Substitutions in a minibinder directed at an actinomycete NUDIX domain-containing protein

A cysteine, next to a valine on a short helical stretch, was the most distinctive residue of the site on this NUDIX domain-containing protein from Actinomycetes. A longer helix and a strand lay nearby. All structures and outcomes below were computed, and binding was never measured.

Target: MSATTATTELSMERGWAPVDVPRSRTVVAVVVEWRDRVLLLRRSERVRHDKGRWHCVTGYLDHGASPEQQALVELHEETGLGVCALDSLEERGILNIPDAAGRMWRVHTFRVSTRQRRLRLDDEHDAYRWVAPQAVRRFGNRVTWLDEVLALSGTEAAHRAPSSREASRGR

Starting minibinder, 74 residues: MRRRRIYKIDSEDYTYVFLKLRDGSYAVSAVDKRSGPEFFYFYEDGELSALDDNDDARALLAAAKRRLERFLAR

Backbone model:
């Protein structure tokens, strides 16, 4: 009760978040890594949107679930990976992404690593590939916001930090 | 971002694996040592709930809960 009230008060006290996004447009996205590769899943004919396109693990944020809980739920449901298969779980941040109608979506982004290459897909996905990060752009039929998720997760092969070494400062 | 610690407790037929989440709850797996299935649960507010809706997951719920609570009592 008081935690919910405090959260509401903090939001109002800060004036505005750039966009208030309803929970119905809030999702989690999970970038899954095995060794130096990322997981791409092909969306099946059973899904409502982006049929046949390659993407990461995603799902809507259910009422009552924290984003971290939802990420683990979606990961398990879509790939069969549970806690025992994970070496790490990192919260990477939030993306705000407009859809074609200009409505804003909130994407809680996570990065997980696993030693388990073999997956069990649900019926909303019909194929998977472990892809070197620099090869992802060869998947031209990928969900349009996949690249932003990968960037936030720190998965892009072109990521560099040359000035941080020269400046002796972490960023 | 700190890497979260995963804790493992072996029993005769299962390995129980716990991951503490940011909100203080736990993600919990019970893994059959004989290359059997993994069962997944959340522990929140003193209750352990099976994510998988099947008889085997529910049958292990009490054992998984006891192992986690024993671990937490240390």
């Amino acid at each position: 009760m008081s935690a919910t009230t405090a959260t509401t008060e903090l939001s109002m006290e800060r004036g505005w978040a750039p966009v208030d996004v309803p929970r119905s447009r809030t999702v989690v996205a999970v970038v899954v890594e095995w060794r130096d590769r990322v997981l791409l899943l092909r969306r099946s004919e059973r899904v409502r949107h982006d049929k046949g396109r390659w993407h990461c693990v995603t799902g809507y944020l259910d009422h009552g679930a924290s984003p971290e809980q939802q990420a683990l739920v979606e990961l398990h449901e879509e790939t069969g990976l549970g806690v025992c298969a994970l070496d790490s779980l990192e919260e990477r941040g939030i993306l705000n992404i407009p859809d074609a109608a200009g409505r804003m979506w909130r994407v809680h982004t996570f990065r997980v690593s696993t030693r388990q290459r073999r997956l069990r897909l649900d019926d909303e996905h019909d194929a998977y590939r472990w892809v070197a990060p620099q090869a992802v752009r060869r998947f031209g039929n990928r969900v349009t916001w996949l690249d932003e998720v990968l960037a936030l997760s720190g998965t892009e092969a072109a990521h560099r930090a040359p000035s941080s070494r020269e400046a002796s400062r972490g960023r | 971002m700190r890497r979260r610690r995963i804790y493992k407790i072996d029993s005769e037929d299962y390995t129980y694996v716990f991951l503490k989440l940011r909100d203080g709850s736990y993600a919990v797996s019970a893994v059959d040592k004989r290359s059997g299935p993994e069962f997944f649960y959340f522990y929140e507010d003193g209750e352990l709930s099976a994510l998988d809706d099947n008889d085997d997951a529910r049958a292990l719920l009490a054992a998984a809960k006891r192992r986690l609570e024993r671990f937490l009592a240390r």

The binder's sheet initially covered the target's Val83 and Cys84 and the helix face bearing Glu68, Gln69, Leu72, Val73 and His76. Each round altered the best design so far, called the reference, which stayed unchanged unless bettered.

In round 1, with R4Y + V28N + S29I + E44L, the binder was predicted to hold the target far less firmly. Binder Arg4 had formed a salt bridge with target Glu68, while Ser29 and Glu44 had hydrogen-bonded to the target's Val83 backbone and Gln69, respectively. The variant could not be placed reliably, and no individual substitution could be blamed.

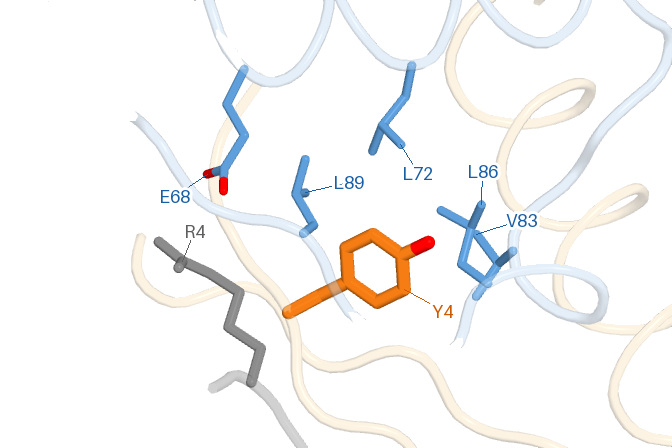
R4Y laid onto the earlier pose near target Glu68 and Leu89, with the old side chain gray, the new one orange and target residues blue. Here and below, any dashes link polar atoms that lie close in one sampled model; some don't hold up in repeat predictions, and the text doesn't count them.

In round 2, modelled binding after M1Q + S29F was far worse than that of the reference, again without a dependable pose. Binder Met1 had made no steady contact. Both bulky replacements of Ser29 had accompanied large losses, suggesting little room beside target Val83, although neither was tested alone.

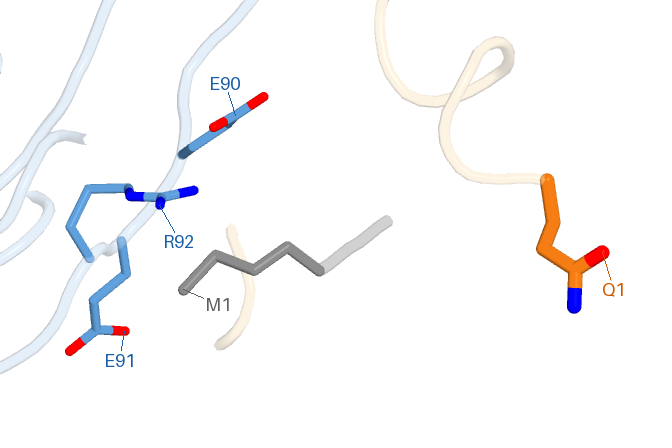
M1Q laid onto the earlier pose near target Glu90, Glu91 and Arg92.

In round 3, L51H had no expected effect on affinity. Leu51, in a binder loop, had rested against target Val73 and His76. Histidine kept only the Val73 contact, and binder Ser29 lost its hydrogen bond, so some loosening here seemed tolerable.

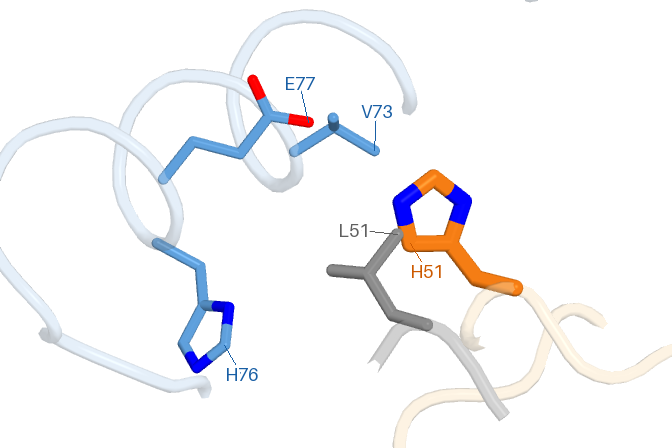
L51H with target Val73, His76 and Glu77.

In round 4, the L21R + E44M variant was predicted to bind far worse, and it had no trustworthy placement. Leu21, on the binder's second strand, had lain against target Glu68 and Leu72. Forcing a charge against Leu72 may have been costly, but methionine also removed binder Glu44's hydrogen bond to target Gln69.

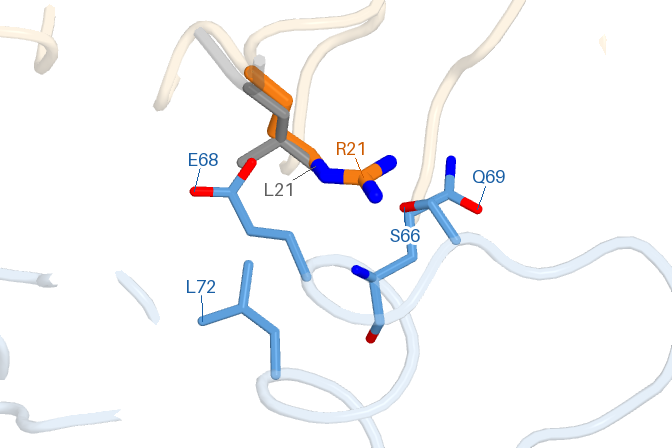
L21R laid onto the earlier pose near target Ser66, Glu68, Gln69 and Leu72.

In round 5, D23K + E44D was expected to bind on par with the reference. Binder Asp23 had only grazed target Ser66 and Gln69, and lysine made no lasting contact. The shorter Asp44 still hydrogen-bonded to target Gln69. Binder Arg22 exchanged its backbone hydrogen bond to target Glu68 for a salt bridge, and Ser29 lost its hydrogen bond.

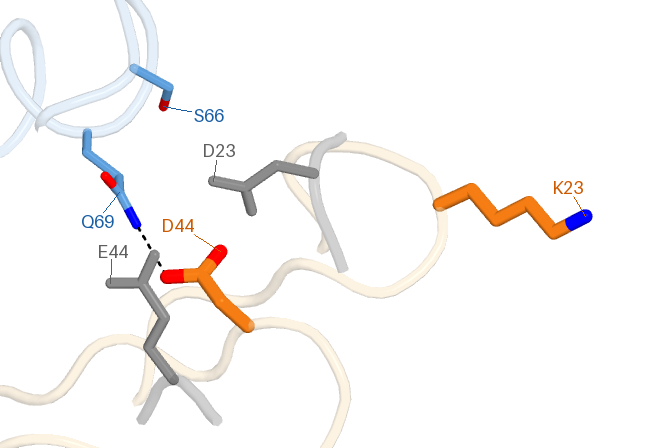
E44D + D23K with target Ser66 and Gln69.

In round 6, R4E appeared to improve predicted binding greatly, and the variant became the reference. Glu4 made no steady contact, but neighbouring Arg5 took over the salt bridge to target Glu68 and hydrogen-bonded to the backbone of target Leu89. The gain plausibly came from this rearrangement of the binder's N-terminal loop.

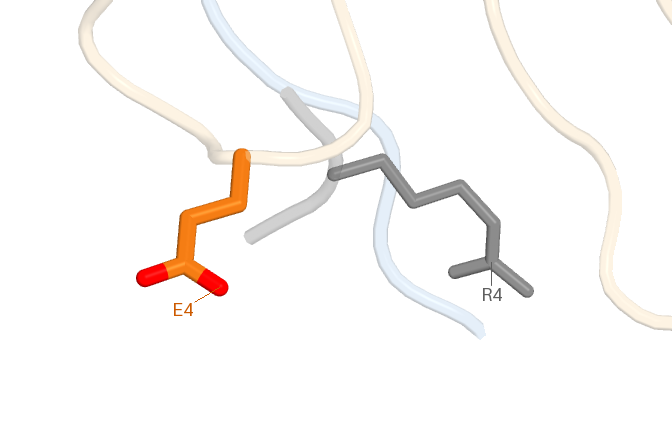
R4E, with the old binder laid onto the new pose and no target residue close enough to draw.

In round 7, with R5A + D23Q + V31I + F42E, the modelled hold on the target was far weaker and no credible pose emerged. Alanine removed the side chain that binder Arg5 had offered to target Glu68, and Val31 had touched target Cys84. Glutamate put a charge where binder Phe42 had covered target Gln69, Leu72 and Val73. That mismatch was a plausible cause, though not an isolated one.

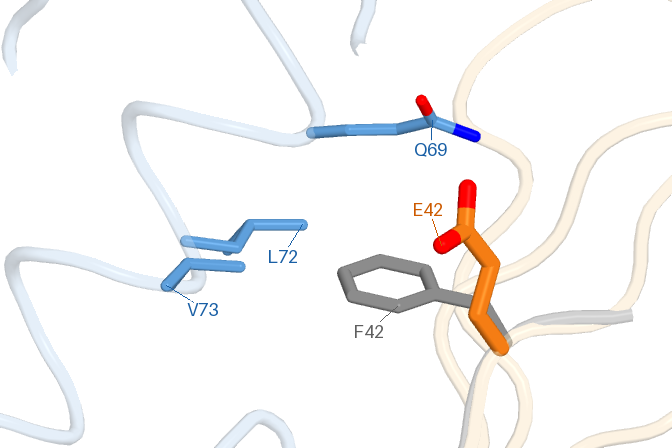
F42E laid onto the earlier pose near target Gln69, Leu72 and Val73.

In round 8, predicted binding after R22A + L51M was worse than that of the reference. Binder Ala22 kept the hydrogen bond to target Glu68, which required only backbone. Met51 merely brushed target Val73, where leucine had packed against both Val73 and His76. This looser fit may have outweighed binder Glu38's added contacts with target Gly82 and Val83.

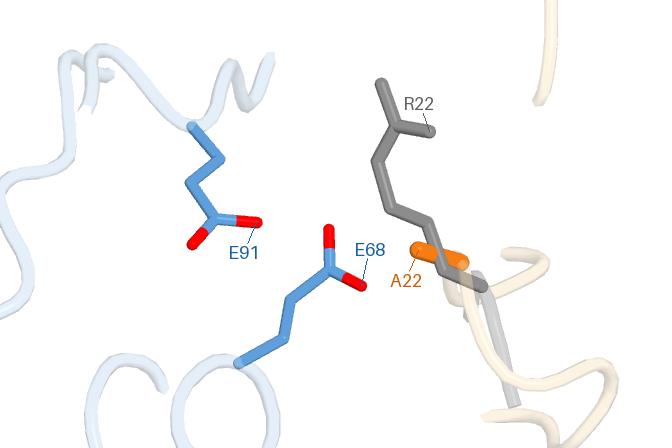
R22A with target Glu68 and Glu91.

In round 9, the computed effect of R2E + R5M + F42Y + L51E on affinity was strongly detrimental, leaving the pose uncertain. Binder Arg2 had scarcely reached target Asp87, and methionine could not replace Arg5's salt bridge. Tyr42 and Glu51 added polarity at binder positions facing target Leu72 and Val73, possibly compounding that loss.

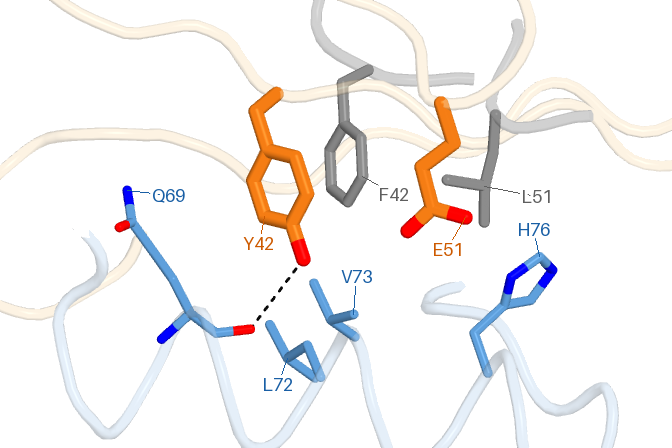
F42Y + L51E with target Gln69, Leu72, Val73 and His76.

In round 10, the R2K + F40I variant was predicted to bind better, and it became the reference. Binder Lys2 had no steady partner. Phe40, on the fourth strand, had contacted target Leu72, His76 and Val83, whereas isoleucine touched only His76. Binder Glu38 gained packing against target Gly82 and hydrogen bonds to the Val83 and Cys84 backbone, while Ser29 lost its bond and Leu21 left target Leu72. The smaller side chain may have let Glu38 settle, although F40I was not tested alone.

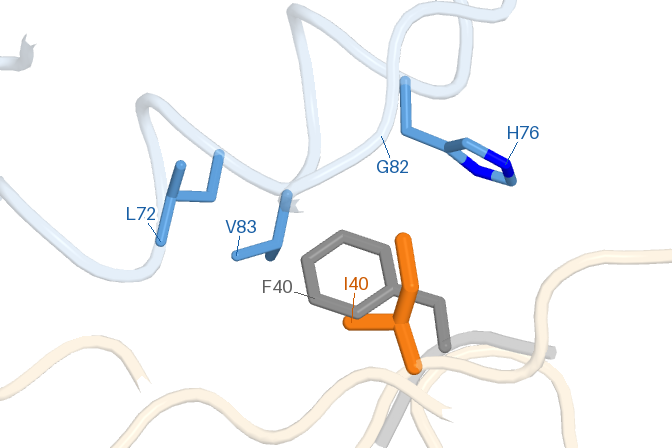
F40I with target Leu72, His76, Gly82 and Val83.

In round 11, V17P was expected to bind far more weakly than the reference. Proline still touched target Val83 and Cys84, as valine had, but binder Leu19 lost contact with target Leu72 and Val83. Lacking a backbone amide hydrogen, proline probably distorted the strand carrying both residues.

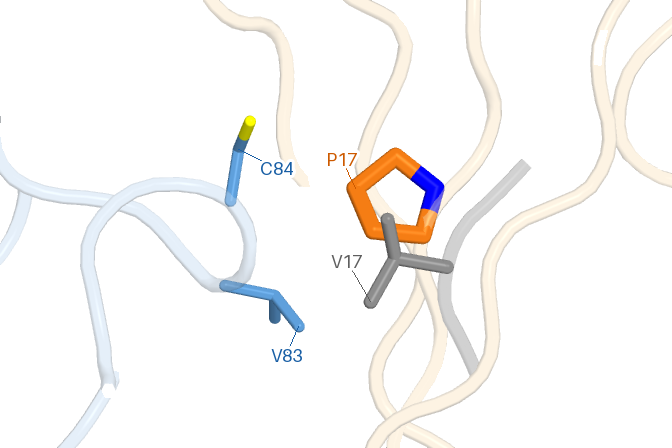
V17P with target Val83 and Cys84.

In round 12, I40K + E44D appeared to impair predicted binding severely, and no reliable complex was obtained. Binder Ile40 had leaned on target His76, while Glu44 by then hardly reached Gln69. Since E44D had been tolerated in round 5, the likelier cause was lysine's charge entering a largely nonpolar patch.

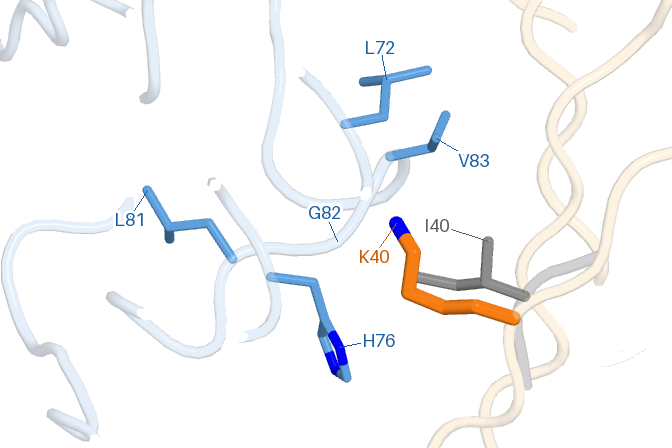
I40K laid onto the earlier pose near target Leu72, His76, Leu81, Gly82 and Val83.

In round 13, with S25M + L51M, the binder was predicted to hold the target more firmly, and both substitutions were kept. Binder Ser25 had by then only skimmed target Gln69, whereas methionine packed against Ser66 and Gln69. Met51 covered target Leu72, Val73 and His76, where leucine had retained only Val73. Binder Leu21 regained target Leu72, although Arg5 and Arg22 lost their polar contacts. The contrast with round 8 suggested that Met51's fit depended on the surrounding residues.

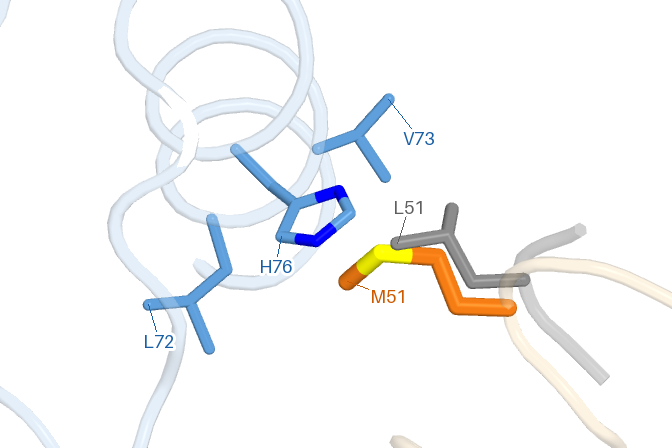
L51M with target Leu72, Val73 and His76.

In round 14, modelled binding after R66K + R67A was on par with that of the reference. Both positions lay in the binder's helix and made no steady target contact before or after, which probably explained the indifference.

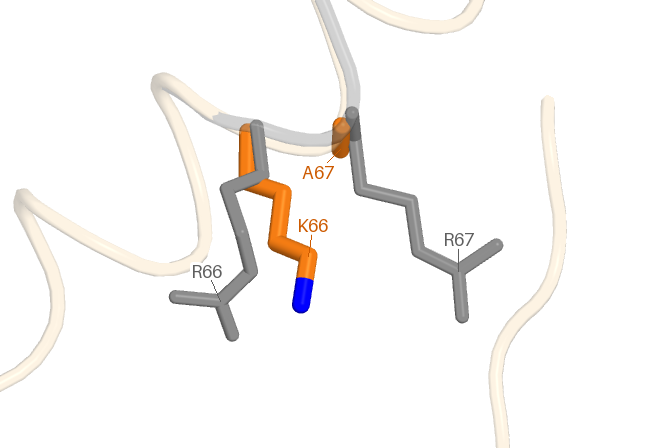
R66K + R67A, with no target residue close enough to draw.

In round 15, the predicted effect of E4Y + R22A + D23K + L48V on affinity was beneficial, and all were kept. Where binder Glu4 had lacked a partner, tyrosine hydrogen-bonded to target Glu68, packed against Glu68, Leu89, Glu90, Glu91 and Phe110, and paired its backbone with Leu89. Binder Lys2 paired its backbone with target Glu91, and Met1 and Arg3 met target Arg92 and Glu90, respectively. Binder Ile6 left target Asp87, and Met25 left Gln69. Ala22, Lys23 and Val48 made no steady contact, making Tyr4 the likeliest contributor. Its presence in round 1 suggested that the setback there arose from the accompanying substitutions or the different background.

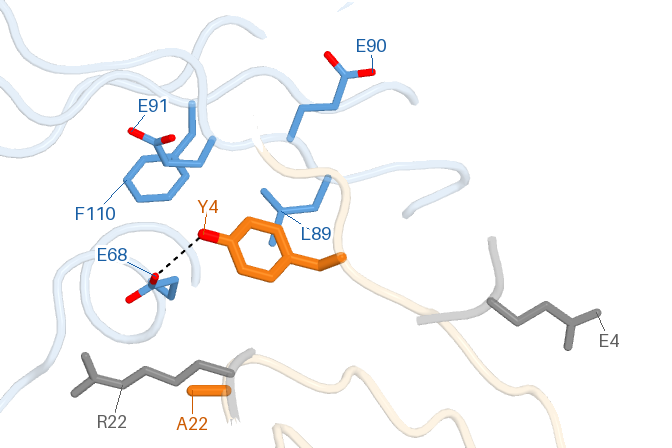
E4Y + R22A, with the old binder laid onto the new pose, near target Glu68, Leu89, Glu90, Glu91 and Phe110.

This variant was the best overall, with a confidently modelled interface and far better predicted binding than the starting design.

Final design: MKRYRIYKIDSEDYTYVFLKLAKGMYAVSAVDKRSGPEFIYFYEDGEVSAMDDNDDARALLAAAKRRLERFLAR

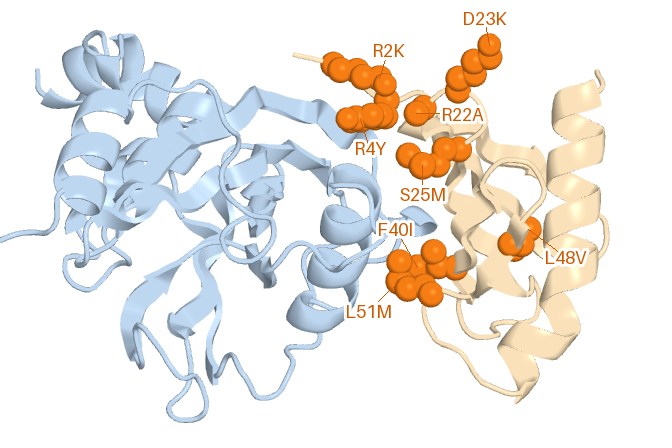
The final complex, with the target pale blue, the binder pale orange and side chains that differ from the start as orange spheres.

Overall, the predictions favored a nonpolar binder sheet with polar anchors at its edges. Binder Leu19, Leu21, Ile40, Phe42 and Met51 covered the target helix around Leu72, Val73 and His76, with Met25 reaching Ser66. Compact side chains at binder positions 17, 29 and 31 suited target Val83 and Cys84, whose backbone bonded to the binder's Glu38. Along the target strand from Leu89 to Arg92, the favored arrangement combined backbone pairing with a tyrosine at binder position 4, able both to pack and to hydrogen-bond to target Glu68.

The predictions argued against proline at binder position 17. Less directly, because these substitutions came in combinations, they also argued against bulk at position 29 and charge at positions 21, 40 and 42.